The binder covers a mostly helical surface on its target, a STAS domain-containing protein. Small alanines, larger hydrophobic side chains and a tryptophan share this surface with acidic residues and a histidine-bearing loop. The binder is an 86-residue minibinder that presents three helices to it.

Target sequence: MSLIFKGNVAHLVDQVTVEDAETLLEWLTQQPVGKVNLKKLEHLHAANLQVLMATCPKVTAWPANPDTRAWLDAALQQS

Starting binder: MKSFRRRVRVKFRMALKLPGIDREQIFKILDENDEDIHEKFKELLKEGSSREDFQKAFQESFDKFVKKIQKVLKENGFDFDIEDDD

This is the structural model for those sequences.
């Protein structure tokens, strides 16, 4: 599973695909204080980026990959 | 007016779940958006672009995606009215 939900934190791991976007959106919509951990994220399909931009969750950890971190930081505005 | 953000969210969810919608067409648009934004990301990273440049590129890519999805929804008989008539 590329999405792992632990309490109020969604962990996006490795490859987060277009098929994950519906699940992520539903979870974040139902979790008004939902957060995301991106530490182990390697690739994020743009559909999930749109989910994150629409729901504006707090990011508890940014990707270890510096290139992935750079563009996600810019896209989400909340760094 | 206040439903604008909800209408954007609904368009995304409806495009993937609507009966009679061509899911393959929607996946193509999503994949095109993914390729577009990642290509722009690579260019901006090489140039050492500012955070604002990244944000503008994402917004432009998102706007294109929304327009394409709205066209597909309209072609399938779903029309979202987000404009005030005042």
């Amino acid at each position: 599973m590329s999405l792992i939900f632990k309490g109020n934190v969604a962990h996006l791991v490795d490859q987060v695909t277009v098929e994950d976007a519906e699940t992520l959106l539903e979870w974040l919509t139902q979790q008004p204080v939902g957060k995301v951990n991106l530490k182990k994220l390697e690739h994020l399909h743009a559909a999930n980026l749109q989910v994150l931009m629409a729901t504006c969750p707090k990011v508890t950890a940014w990707p270890a990959n510096p290139d992935t971190r750079a563009w996600l930081d810019a896209a989400l505005q909340q760094s | 007016m206040k439903s604008f953000r909800r209408r954007v969210r609904v368009k995304f969810r409806m495009a993937l779940k609507l009966p009679g919608i061509d899911r393959e067409q929607i996946f193509k648009i999503l994949d095109e958006n993914d390729e577009d934004i990642h290509e722009k990301f690579k260019e901006l990273l090489k140039e050492g672009s500012s955070r604002e440049d990244f944000q503008k590129a994402f917004q432009e890519s998102f706007d294109k995606f929304v327009k394409k999805i709205q066209k597909v929804l309209k072609e399938n008989g779903f029309d979202f009215d987000i404009e005030d008539d005042d």

All structures and outcomes here come from a structural model and remain unverified by experiment. Each mutant is built on, and compared with, the current lead, which is initially the starting binder.

## Mutant 1: His38Thr and Phe65Leu

The binder's His38, in helix 2, rests against target His43 and Trp71, while Phe65, in helix 3, meets target Gln50. Together the edits are predicted to destabilize the complex. No reliable binding arrangement emerges. Both replacements are smaller and may leave gaps, but their effects cannot be separated.

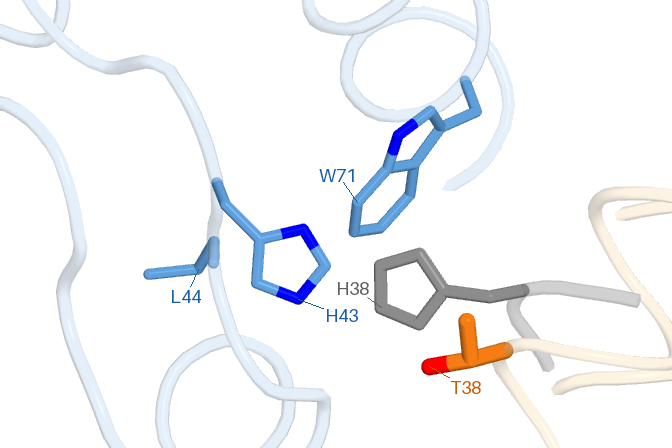
His38Thr near target His43, Leu44 and Trp71, with the old side chain gray, the new one orange and target residues blue. Each close-up shows one of several predicted models, with close polar atoms joined by dashes; only those that persist from model to model count as bonds in the text.

## Mutant 2: Phe54Leu

Phe54, in binder helix 3, lies against target Ala74. Leucine is predicted to be tolerated, and the current lead stays. It keeps that contact, while binder Ile37 and Phe41 pick up target Trp71 and Ala70, respectively. An aliphatic side chain apparently covers the alanine adequately.

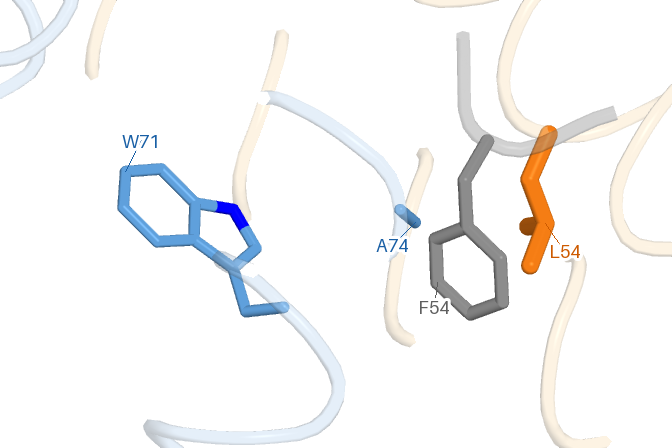
Phe54Leu with target Trp71 and Ala74.

## Mutant 3: Arg9Thr

In binder helix 1, Arg9 leans on target Leu25. Threonine is predicted to be advantageous, and this mutant becomes the current lead. Thr9 touches both Leu25 and Ala54 of the target, suggesting that a compact, uncharged residue suits this nonpolar patch.

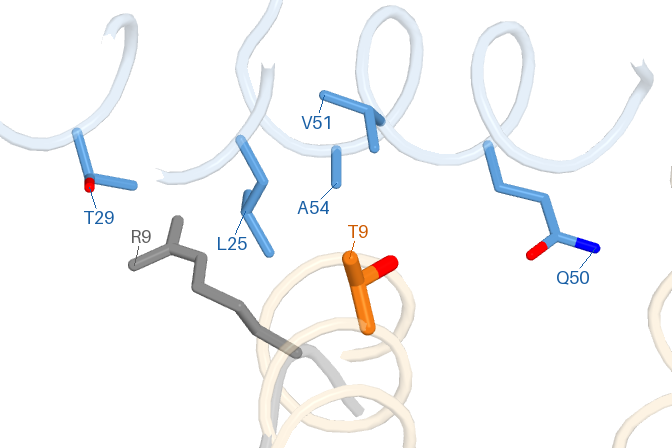
Arg9Thr among target Leu25, Thr29, Gln50, Val51 and Ala54.

## Mutant 4: Arg23Leu and Phe65Trp

Arg23, in binder helix 2, forms a salt bridge with target Glu22, and Phe65 contacts target Gln50. The pair is predicted to be tolerated but is not kept. Neither new residue holds a lasting contact. Binder Asn33 loses its hydrogen bond to Gln50, while Phe12 gains target Ala47, so the lost interactions may be dispensable or offset.

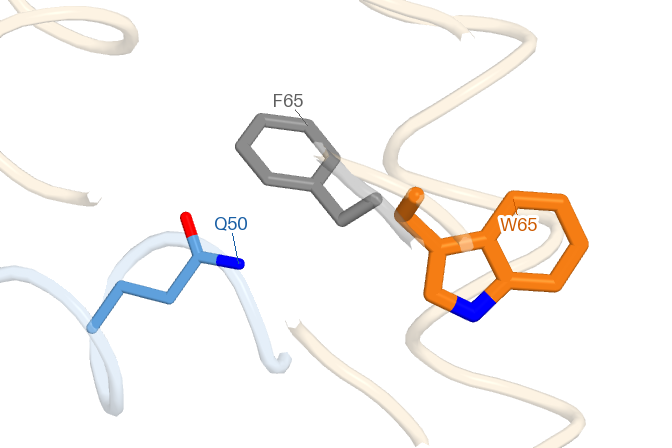
Phe65Trp beside target Gln50.

## Mutant 5: Phe27Arg

Binder Phe27, in helix 2, covers target Val18. The predicted effect of arginine is neutral, leaving the current lead in place. Arg27 forms a salt bridge with target Glu19, perhaps compensating for lost packing here and between binder Asp34 and Phe65 and the target.

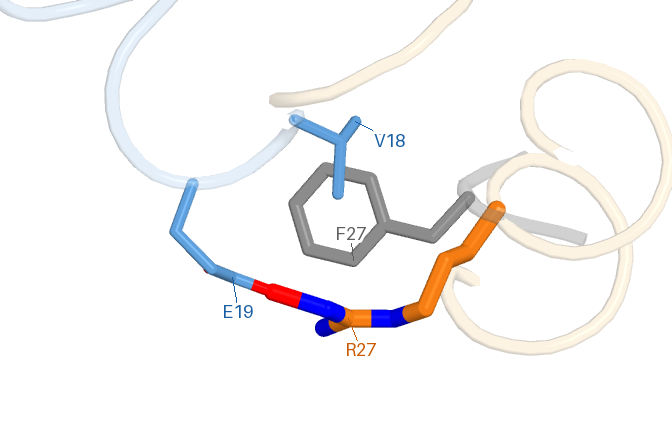
Phe27Arg with target Val18 and Glu19.

## Mutant 6: Arg6Tyr and Leu30Lys

Arg6, in binder helix 1, grazes target Ala54 and Thr55, while Leu30, in helix 2, sits against target Val18 and Ala47. This combination is predicted to be severely damaging. The binder's placement becomes uncertain. Burying lysine's charge against nonpolar residues is a plausible cause, though the tyrosine could contribute.

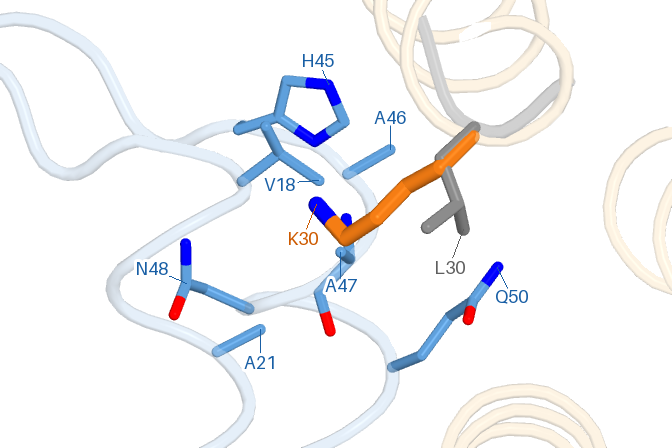
Leu30Lys overlaid on the earlier pose, near target Val18, Ala21 and Ala47.

## Mutant 7: Lys2Gln and Asp31Leu

Lys2, in the binder's opening loop, only brushes target Ala54 and Gln78. Asp31, in helix 2, hydrogen-bonds to target His45. The edits are predicted to destabilize the complex greatly, and the model finds no dependable pose. Leucine's side chain cannot make that hydrogen bond, which makes it the likelier suspect.

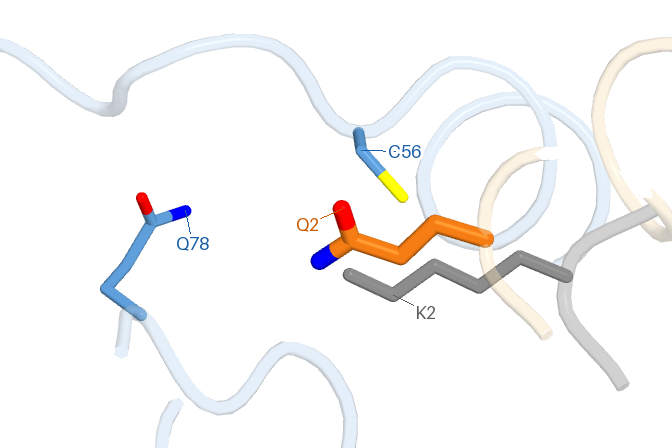
Lys2Gln near target Cys56 and Gln78.

## Mutant 8: His38Leu and Phe54Trp

Besides touching target His43 and Trp71, binder His38 hydrogen-bonds to the backbone of target Leu44. Phe54 meets target Ala74. The mutant is predicted to be very damaging, with no trustworthy docking. Leucine removes a polar group and tryptophan may crowd the alanine, so either could be responsible.

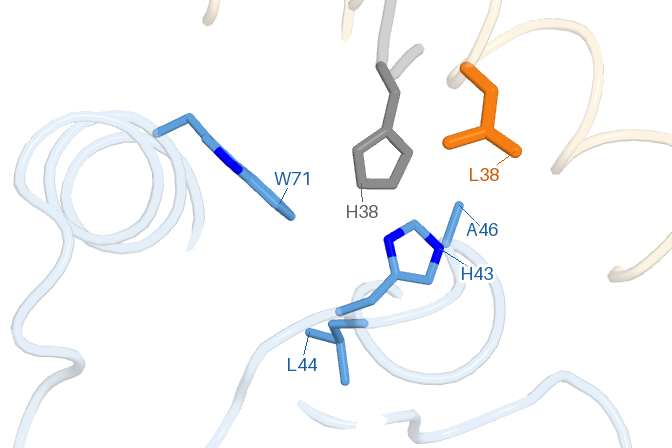
His38Leu with target His43, Leu44, Ala46 and Trp71.

## Mutant 9: Arg51Trp

From binder helix 3, Arg51 forms a salt bridge with target Asp73 and touches Gln77. Tryptophan is predicted to destabilize the complex. Its ring lies against target Asp73 and Ala74, and binder Phe12 gains target Ala47, but this packing probably cannot replace the charge pairing.

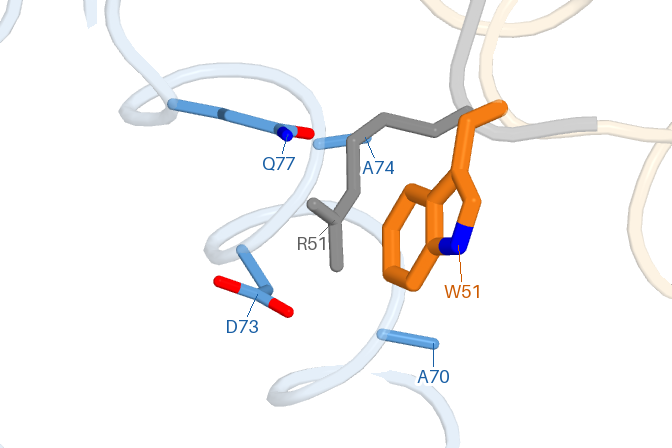
Arg51Trp near target Ala70, Asp73, Ala74 and Gln77.

## Mutant 10: Thr9Tyr and Asp31Gln

Binder Thr9 contacts target Leu25 and Ala54, and Asp31 bonds to target His45. Changing both is predicted to be damaging and leaves the pose unresolved. Tyrosine may be too bulky for its patch, or glutamine too long to align with the histidine.

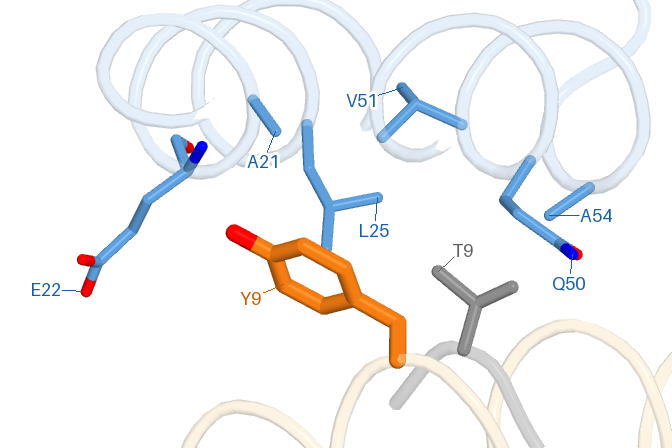
Thr9Tyr among target Ala21, Leu25, Val51 and Ala54.

## Mutant 11: Asp31Glu and Asp34Ile

These helix 2 aspartates both meet target His45, Asp31 through a hydrogen bond. Binder Asp34 also touches target Ala46 and hydrogen-bonds to its backbone. The edits are predicted to destabilize the complex sharply, and no credible arrangement remains. Glutamate keeps the charge but alters the reach, while isoleucine cannot replace the backbone bond. Either may matter.

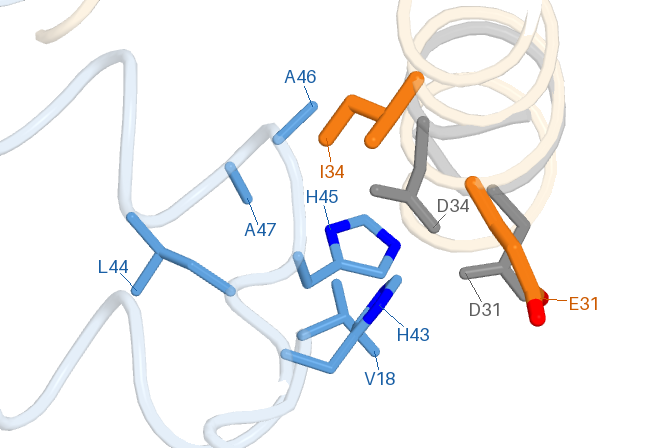
Asp34Ile and Asp31Glu overlaid on the earlier pose, beside target His45, Ala46 and Ala47.

## Mutant 12: Asp31Ser

Here the binder's hydrogen-bond partner for target His45 is edited alone. Serine is predicted to be damaging, and the model cannot place the binder with confidence. Polarity alone seems insufficient, perhaps because serine is too short to reach the histidine.

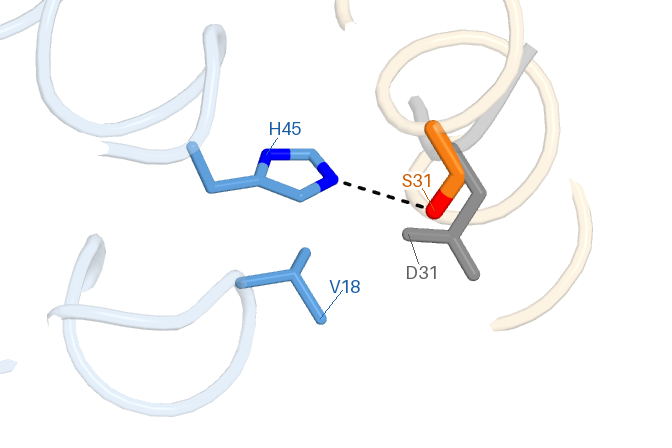
Asp31Ser with target Val18 and His45.

## Mutant 13: Arg6Gly and Phe41Leu

Binder Arg6 skims target Ala54 and Thr55, while Phe41, in helix 2, rests on target Trp71. The pair is predicted to stabilize the complex substantially, and both edits enter the current lead.

Gly6 remains marginal, Leu41 keeps Trp71, and binder Phe58 gains target Ala74. Binder Arg5, Thr9 and Asn33 lose contacts with target Ala54, Leu25 and Gln50, respectively. Smaller side chains may let the helices settle better, but the contacts neither explain so large a gain nor single out an edit.

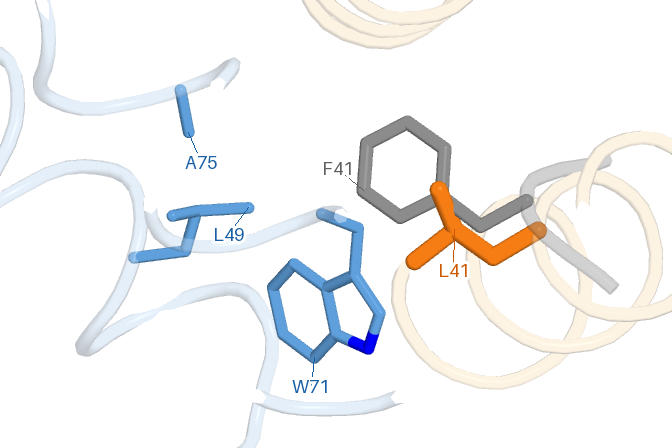
Phe41Leu near target Leu49, Trp71 and Ala75.

## Mutant 14: Arg13Lys and His38Gln

Arg13, in binder helix 1, lies along target Leu25, and His38 touches target His43, Leu44 and Trp71. These edits are predicted to be highly damaging. Lys13 retains Leu25, and Gln38 keeps His43 and the Leu44 backbone bond but loses Trp71. Despite gains by binder Arg5, Phe12 and Phe62, losing the ring against the tryptophan may be costly, although lysine's role is not isolated.

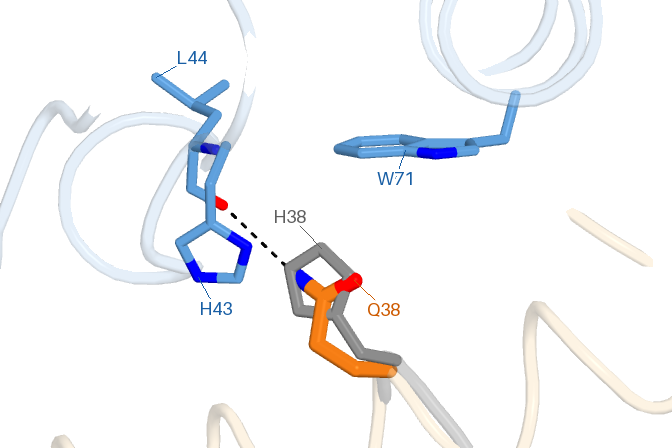
His38Gln with target His43, Leu44 and Trp71.

## Mutant 15: Asp31Leu and Asp34Thr

Binder Asp31 and Asp34 hydrogen-bond to target His45 and the Ala46 backbone, respectively. Replacing them is predicted to destabilize the complex severely. Both bonds disappear and the binder shifts: Leu31 hardly reaches target Val18 and Ala47, while Thr34 touches Ala46 and Ala47. Binder Arg5 and Thr9 find new contacts, but Arg13, Phe27 and Leu30 lose theirs. The original bonds probably help position the whole binder.

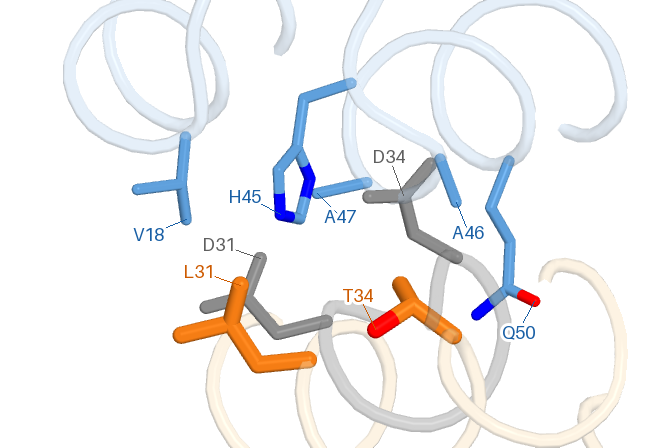
Asp34Thr and Asp31Leu near target Val18, His45, Ala46 and Ala47, with the old binder overlaid on the new pose.

## Mutant 16: Asp31Asn and Asn76Ser

Binder Asp31 bonds to target His45, whereas Asn76, in helix 3, has no persistent target contact. The combination is predicted to be advantageous and becomes the current lead. Asn31 preserves the bond, and Ser76 stays out of contact. Binder Met1 gains target Ala54, and Arg51 bonds to the target's Asp73 backbone. Aspartate's shape seems to matter more than its charge, though neither edit can claim the gain alone.

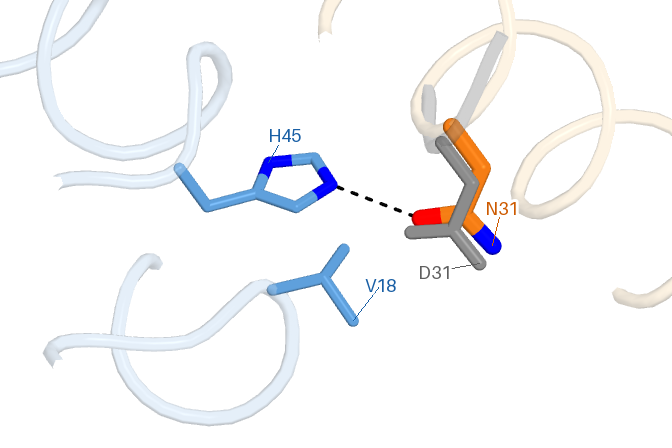
Asp31Asn with target Val18 and His45.

## Mutant 17: Leu16Phe

In the current lead, Leu16 of binder helix 1 makes no sustained target contact. Phenylalanine is predicted to be strongly damaging. It only grazes target Glu22, and binder Met1 loses target Ala54. These small changes do not explain the size of the effect.

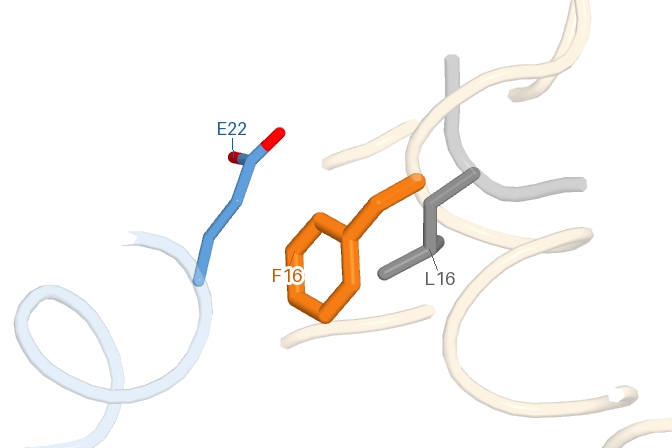
Leu16Phe beside target Glu22.

## What the target wants from a binder

The best design is mutant 16, carrying Arg6Gly, Arg9Thr, Asp31Asn, Phe41Leu and Asn76Ser. It is predicted to be far more favorable than the start, with a confidently modelled interface.

Final binder: MKSFRGRVTVKFRMALKLPGIDREQIFKILNENDEDIHEKLKELLKEGSSREDFQKAFQESFDKFVKKIQKVLKESGFDFDIEDDD

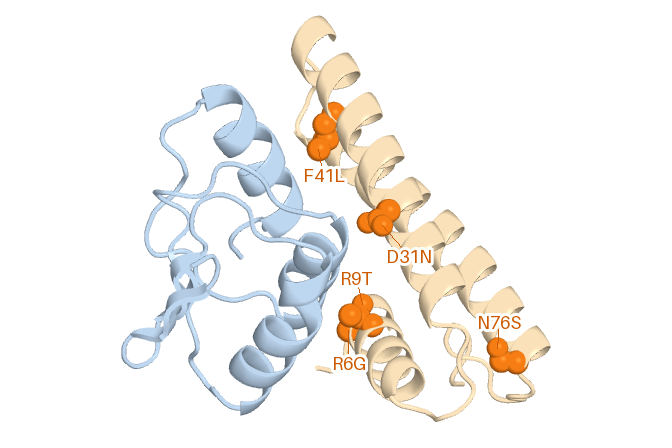
The final complex, with the target pale blue, the binder pale orange and side chains that differ from the start as orange spheres.

The predictions favor precise polar contacts from binder helix 2 to the target's histidine-bearing loop: asparagine or aspartate at 31 for His45, aspartate at 34 for the Ala46 backbone, and histidine at 38 for the Leu44 backbone and nearby Trp71.

Around these, they favor hydrophobic coverage. Binder Leu30 meets target Val18 and Ala47, while Leu41, Phe54 and Phe58 gather around target Trp71. Compact Thr9 suits target Ala54. Positive charges complement the acidic residues, with binder Arg51 facing target Asp73 and Lys17 facing Glu22 and Glu26. Binder positions 23, 27 and 65 appear more forgiving.

The predictions argue against serine at binder position 31, tryptophan at 51 and phenylalanine at 16. On the less direct evidence of paired edits, they also discourage longer or nonpolar residues at 31, replacing Asp34 or His38, and putting a charge at 30.